Changing a minibinder against a bacterial transcriptional regulator

The target was a bacterial transcriptional regulator, or possibly one domain of it: MKLKYVRESEVLKALAHPVRLQMVEIITSLREDECSVSTIQKKLGMPQSTVSQHLQILRNKGIIEGNKRKAAICYRVKDRYAKEILRMLTGS

The starting minibinder was: MSYNETMELLIRAVEAMARRLGMSAEDAQFLLDALVEGARESLRMDAEERAERGEEEEEEAEEEARRIIDLDRRQARAALAIIRRSS

Computed backbone of the complex, before any changes:
Amino acid sequence: MKLKYVRESEVLKALAHPVRLQMVEIITSLREDECSVSTIQKKLGMPQSTVSQHLQILRNKGIIEGNKRKAAICYRVKDRYAKEILRMLTGS
Amino acid sequence: MSYNETMELLIRAVEAMARRLGMSAEDAQFLLDALVEGARESLRMDAEERAERGEEEEEEAEEEARRIIDLDRRQARAALAIIRRSS
């Protein structure tokens, strides 16, 4: 078992789903005042139950974090390797 | 977005990471294998959800998984060739 890239492999496994990759891309692009579940749901065009299921998977893996702000949860990408992967895809 | 498009994007990200960090071919392959494993797990999860709804799509899920594995192998060979030329 290779120990050097274990975290990176876990992040890649979690992102190997069309919905989850799009979610992370959306969350990374959102401004602080746009980071709610309803905004993510609108951009994805999917049922709230589906969106919530995939958000929980990403949160459980430590890729995103949710912070309660007033009446909504604000999501941000937390994992440094997830941020690096997304940067490589966008060329930034 | 399809699984094929998703995998193509992630394979390119692994290739870029391998080049930037000077990864060995073995380490790059480990990450590409992880991508395939993740996609297969995701397809199994999607199939389980369809089965719970009583939908019949098992053959299509297996065919899509095979296509993802074949694509990954081609990209792994390309990444290995790039790393070998860089050494």

None of these binders was made or tested, and all structures and effects on binding are computed predictions.

The first candidate was L9->T + V14->F, in the binder's first helix, where L9 lay against target L21 and L89, and V14 against target L12. Predicted binding was weaker, so the starting design remained the parent, the best design so far. T9 kept only target L89, while F14 still met target L12, and binder M17 shifted from target M88 to E84 and I85. A smaller, polar threonine may have covered the hydrophobic surface less well, or the bulky ring may have displaced the helix.

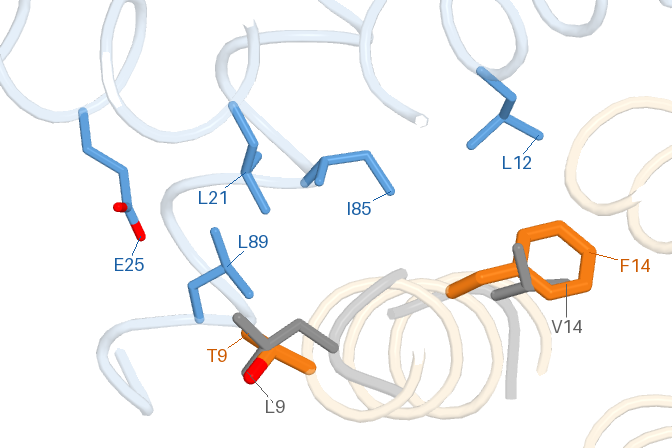
L9->T + V14->F beside target L12, L21 and L89, with old side chains in gray, new ones in orange and target residues in blue. Here and below, any dashes link polar atoms that lie close in one sampled model; the text follows the consensus of the predictions, so the two can differ.

L10->E + M17->A changed the same helix. Binder L10 sat among target L15, A16 and L21, and M17 rested on target M88. By the model, this candidate was far less likely to bind. E10 only grazed target A16 and L21, A17 made no lasting contact, and binder M1 let go of target L21 and Q22. Both a charge in a hydrophobic patch and the removal of a long nonpolar side chain were plausible costs.

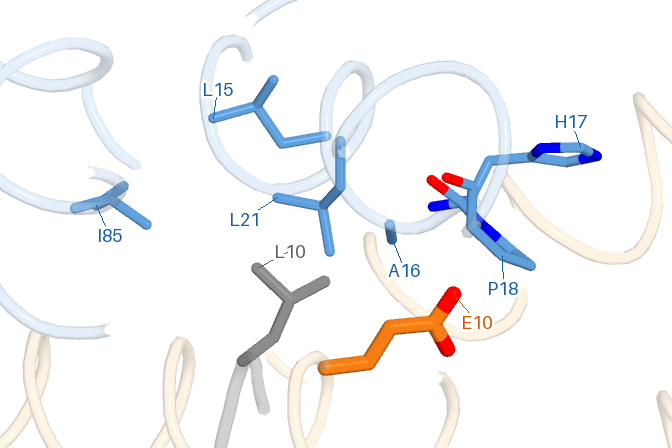
L10->E among target L15, A16 and L21.

In the second helix, E26->D + E37->R replaced one glutamate without steady target contact and another that brushed target K13. Predicted binding was about the same, and the parent stayed. Neither new residue engaged the target, which probably explains why even a charge reversal was tolerated.

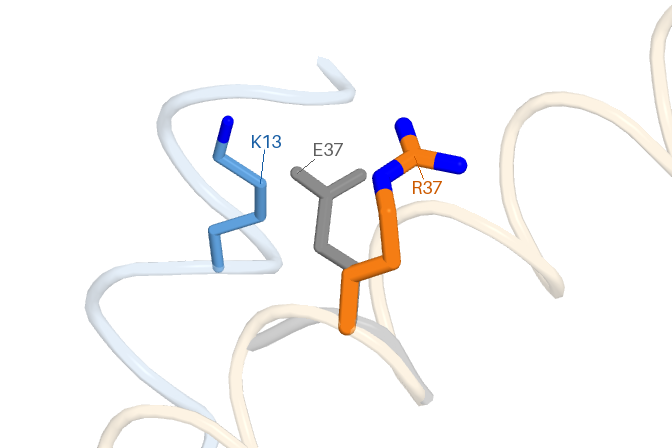
E37->R next to target K13.

Farther along that helix, D46->Q + E49->Y replaced residues that hydrogen-bonded to target H17 and Q53, respectively. The result was weaker predicted binding. Both bonds disappeared and neither new side chain found a partner, suggesting that the acidic groups had suited this polar edge better.

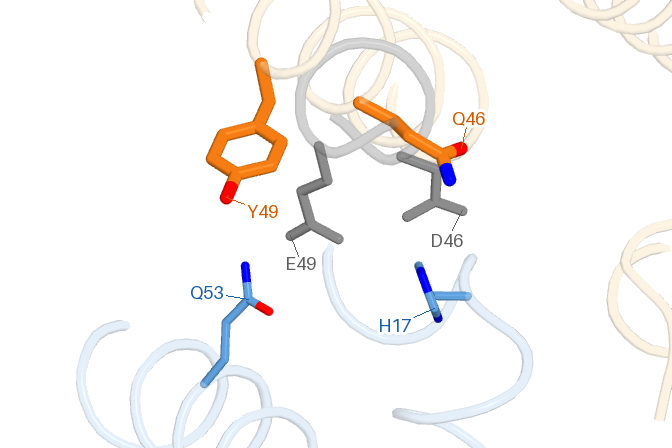
D46->Q + E49->Y with target H17 and Q53.

The next candidate was E37->Y + G38->V. Both original residues lightly touched target K13, and G38 also skimmed target A16. Binding became far less likely, by the model, which could not place the binder with confidence. Valine may have needed room that glycine had left free, but there were no reliable contacts to confirm this.

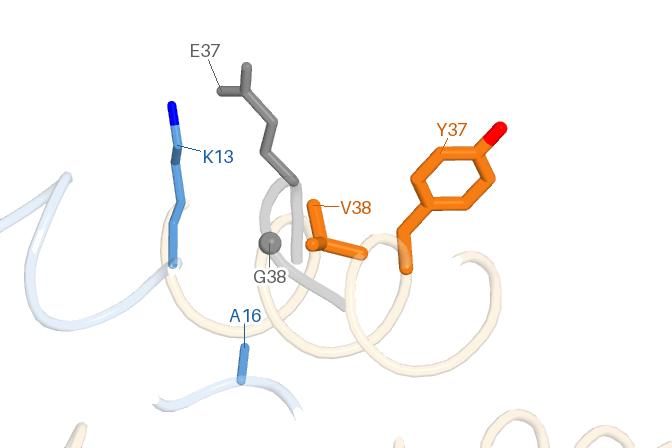
E37->Y + G38->V near target K13 and A16.

L31->F + S42->T altered separate parts of the second helix. L31 nestled among target Y5, E8, S9 and L12, while S42 touched target H17 and hydrogen-bonded to target R20 and the backbone of target A16. Predicted binding was far weaker. T42 preserved the serine's contacts, but F31 lost target S9. Binder Y3 also lost target H17, while L35 gained target A16. A poor fit of the rigid ring in the leucine's place seemed the likelier cause.

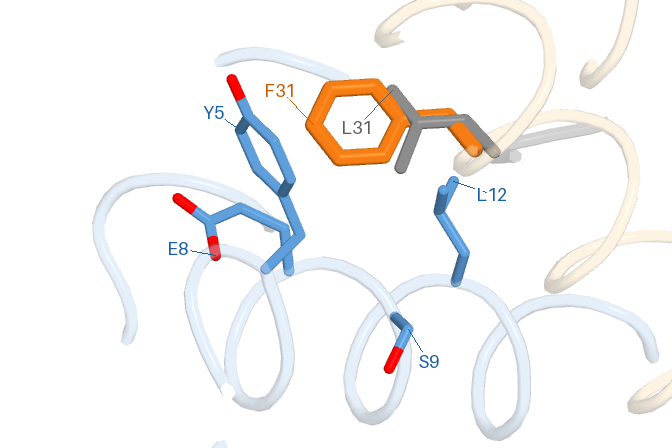
L31->F among target Y5, E8, S9 and L12.

A39->G + S42->T paired the same serine replacement with a change to an alanine that grazed target A16. This candidate was more likely to bind, by the model, and became the parent. G39 still grazed target A16. T42 held the backbone bond and the contact with target H17, but not the bond to target R20. Binder M7 gained target A16, while binder Y3 lost target H17 and binder A16 lost target M88. These contacts did not readily explain the gain, and neither change could be credited alone.

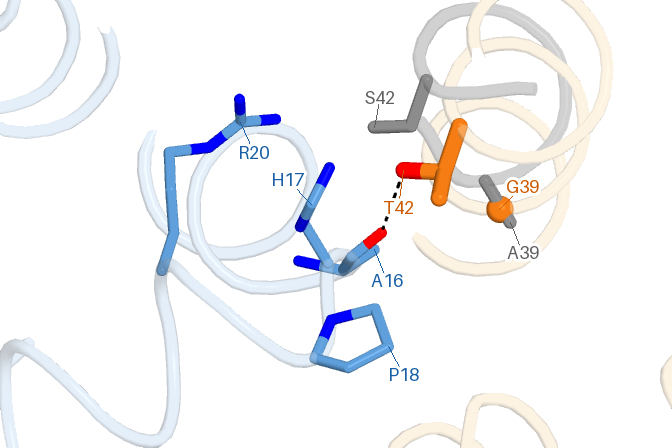
A39->G + S42->T beside target A16, H17 and R20.

Y3->M + E26->S + M45->L came next. In this parent, Y3 lay on target P18, and E26 and M45 had no stable target partners. Predicted binding weakened. M3 still met target P18, and S26 and L45 stayed unengaged. Binder M7 lost target A16, although binder A16 regained target M88 and E37 formed a salt bridge with target K13. This mixed picture offered no clear cause.

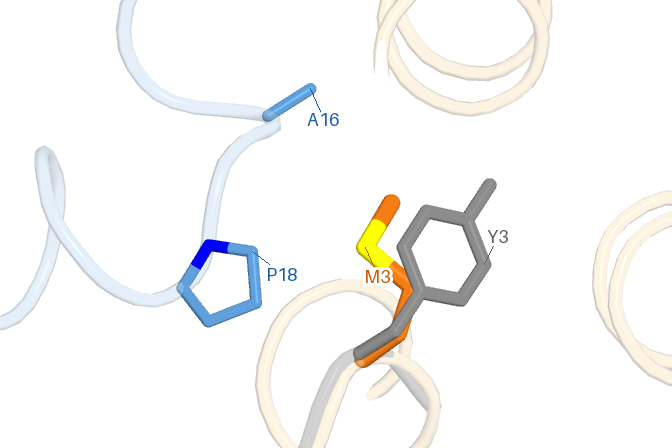
Y3->M near target A16 and P18.

In R19->I + T42->N, the first-helix arginine had no regular target contact, while the threonine touched target H17 and bonded to the backbone of target A16. The model made this candidate less likely to bind. I19 found no partner, yet N42 kept the threonine's contacts and added hydrogen bonds to target R20 and the backbone of target K13. Binder A34 lost target K13. The extra bonds may not have repaid the cost of taking polar groups out of water, or the change at position 19 may have been responsible.

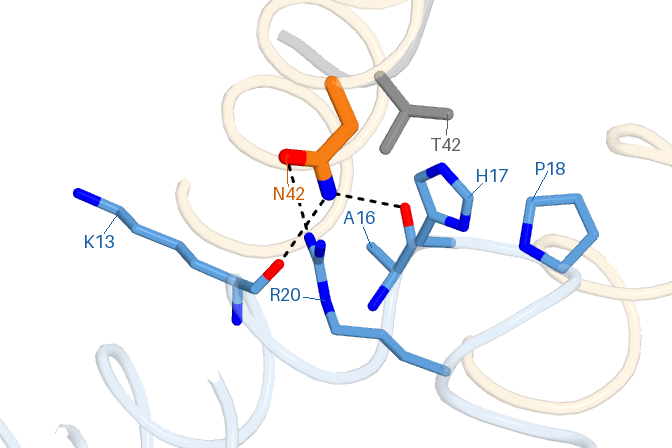
T42->N with target K13, A16, H17 and R20.

F30->Y + R85->A changed a second-helix ring lying on target Y5 and S9, and a third-helix arginine without steady target contact. Predicted binding hardly moved, and neither change was kept. Y30 retained the packing and hydrogen-bonded to target S9, while A85 stayed unengaged. The new bond perhaps only replaced one to water.

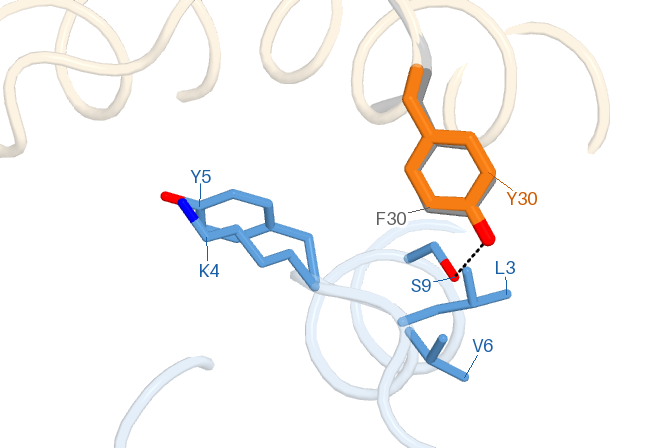
F30->Y beside target Y5 and S9.

The following candidate combined M17->I + L21->K + R44->Q. Of these binder residues, only M17 had a consistent partner, target M88. Predicted binding was stronger, and all three changes passed into the new parent. I17 fitted against target Y81, E84, I85 and M88, K21 formed a salt bridge with target E84, and Q44 made no lasting contact. Binder A13 and A16 also gained target M88. Branched hydrophobic packing beside a complementary charge probably seated the first helix better, though the changes were not tried separately.

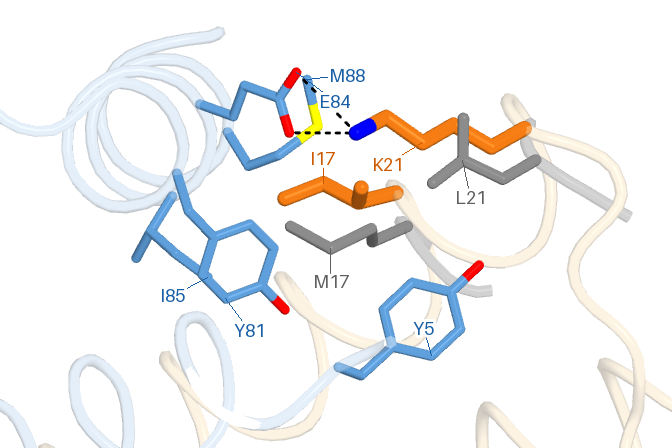
M17->I + L21->K with target Y81, E84, I85 and M88.

V14->L + F30->Q replaced the valine on target L12 and the ring that now touched target K2, Y5 and S9. The candidate was about as likely to bind, by the model, so the parent stood. L14 kept target L12, and Q30 kept target Y5 while bonding to the backbone of target K4. Binder D27 gained a salt bridge with target K4 and a hydrogen bond to target Y5. These polar gains may have offset lost packing, including that of I17 on target Y81.

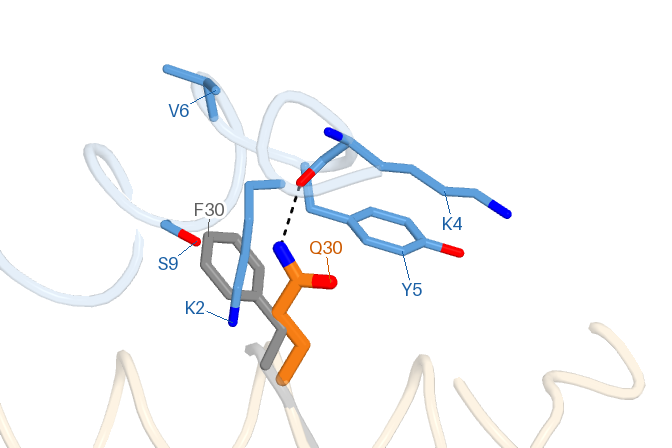
F30->Q near target K2, K4, Y5 and S9.

With V14->P + R20->Y + A34->T, the affected contacts were those of V14 with target L12, A34 with target S9 and, faintly, binder R20 with target E84 and M88. Predicted binding was much weaker, and no reliable arrangement of the complex emerged. Proline lacks the backbone hydrogen that a helix needs, making it the leading suspect, though the other changes could have contributed.

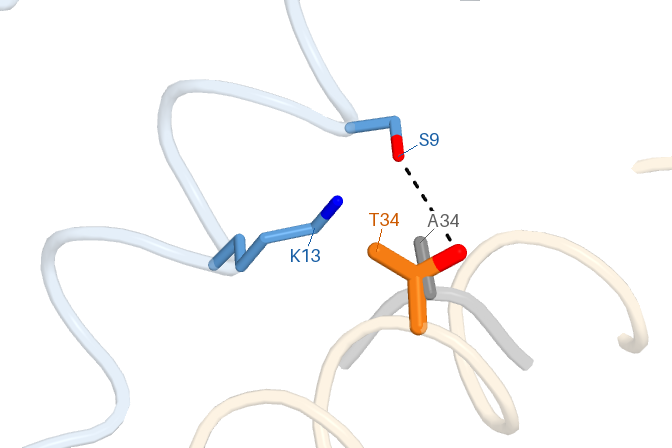
A34->T beside target S9 and K13.

K21->R + E26->R exchanged the lysine paired with target E84 and a glutamate that now brushed target M1. Predicted binding was essentially unchanged, and the parent was retained. R21 maintained the salt bridge and R26 had no stable partner, suggesting that either positive side chain could serve at position 21.

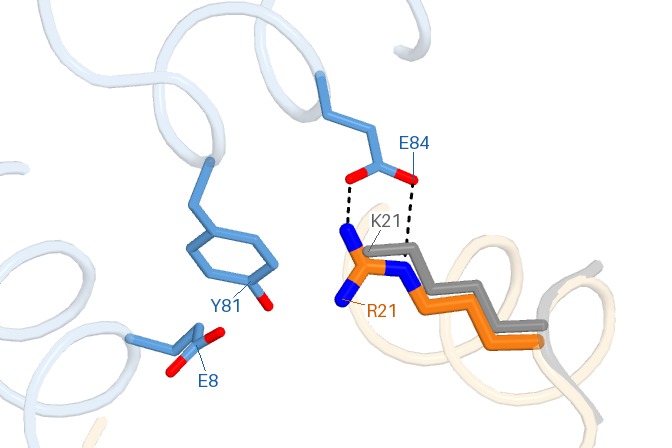
K21->R with target E8, Y81 and E84.

Y3->F + L10->D + L35->N involved a tyrosine skimming target P18, the leucine among target L15, A16 and L21, and a second-helix leucine on target L12. By the model, the candidate was much less likely to bind. Its position on the target was too uncertain to read contacts from. Replacing leucines with short charged or polar side chains probably undermined the hydrophobic center, in keeping with the earlier candidate carrying E10.

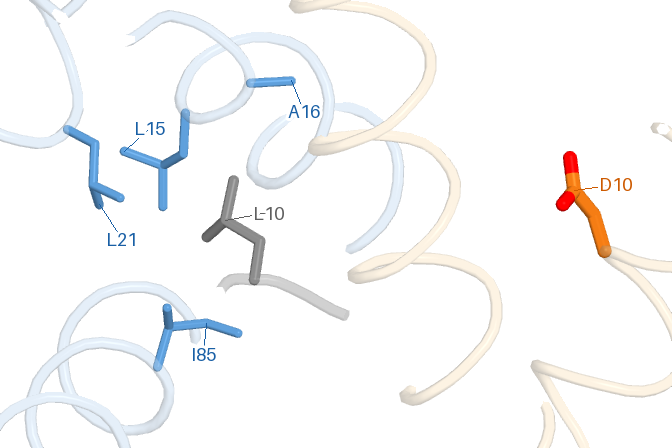
L10->D, overlaid on the parent's pose, with target L15, A16 and L21.

In M1->L + V14->A + F30->H, the terminal methionine had touched target L21 and Q22, the valine target L12, and the phenylalanine target K2, Y5 and S9. Predicted binding came out weaker. L1 kept only target L21, A14 scarcely reached target L12, and H30 moved to target L3. Reduced packing apparently outweighed new salt bridges from binder K21 and E41 to target E8 and K13, respectively.

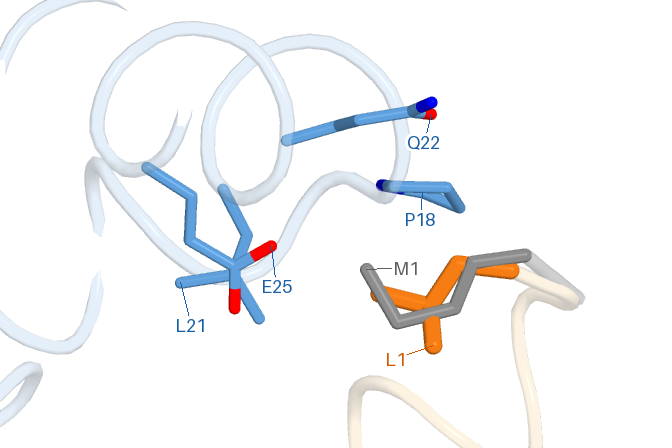
M1->L near target L21 and Q22.

I17->R + R20->T + D27->M changed the isoleucine against target Y81, E84, I85 and M88, the arginine grazing target E84 and M88, and an aspartate on target Y5. Far weaker predicted binding followed. R17 formed salt bridges with target E8 and E84 but gave up target I85 and M88. T20 had no steady contact, M27 stayed on target Y5, and binder A13 lost target M88. Charge pairing seemed a poor substitute for hydrophobic packing here, although the arginine's effect was not isolated.

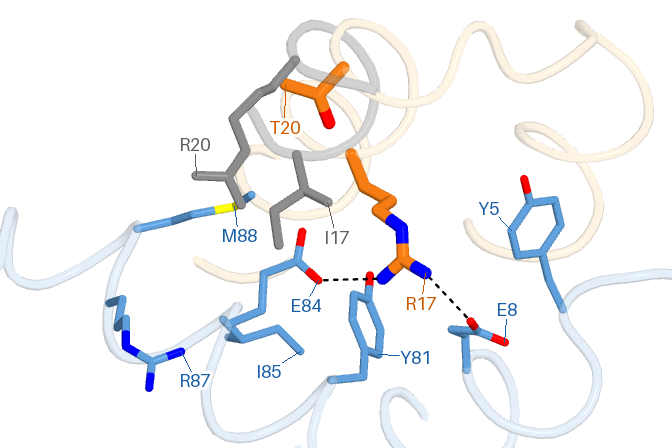
I17->R + R20->T with target E8, Y81, E84, I85 and M88.

The best design carried M17->I + L21->K + A39->G + S42->T + R44->Q, and its predicted binding was far stronger than the starting design's, with a confidently modelled interface. Its sequence was: MSYNETMELLIRAVEAIARRKGMSAEDAQFLLDALVEGGRETLQMDAEERAERGEEEEEEAEEEARRIIDLDRRQARAALAIIRRSS

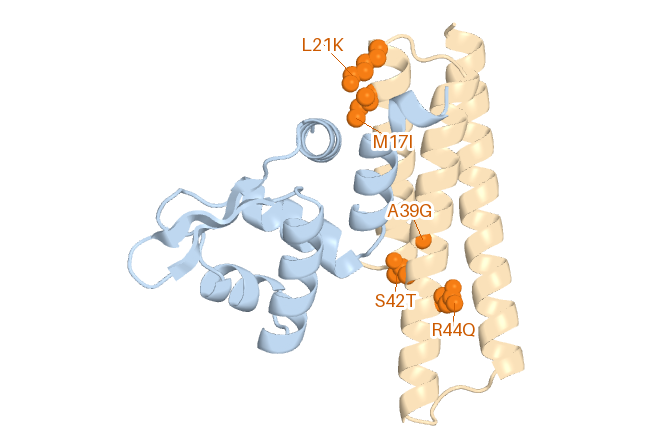
The final complex, with the target in pale blue, the binder in pale orange and side chains that differ from the start as orange spheres.

The predictions favored a largely hydrophobic face across two binder helices. On the first, that meant leucine at 9 for target L89, leucine at 10 for target L15, A16 and L21, valine or leucine at 14 for target L12, and isoleucine at 17 for the patch around target I85 and M88. On the second, L31 and L35 covered target L12, while position 30, beside target Y5, accepted phenylalanine, tyrosine or, in combination with L14, glutamine. At the edges, the predictions favored lysine or arginine at 21 opposite target E84, and G39 together with T42, which bonded to the backbone of target A16.

Since changes always came in groups, the cautions are inferences. The predictions argued against charge at 10 or 17, smaller side chains on the hydrophobic face, extra bulk at 31 or 38, and proline within the first helix. Added hydrogen bonds and salt bridges did not strengthen predicted binding when central packing was lost.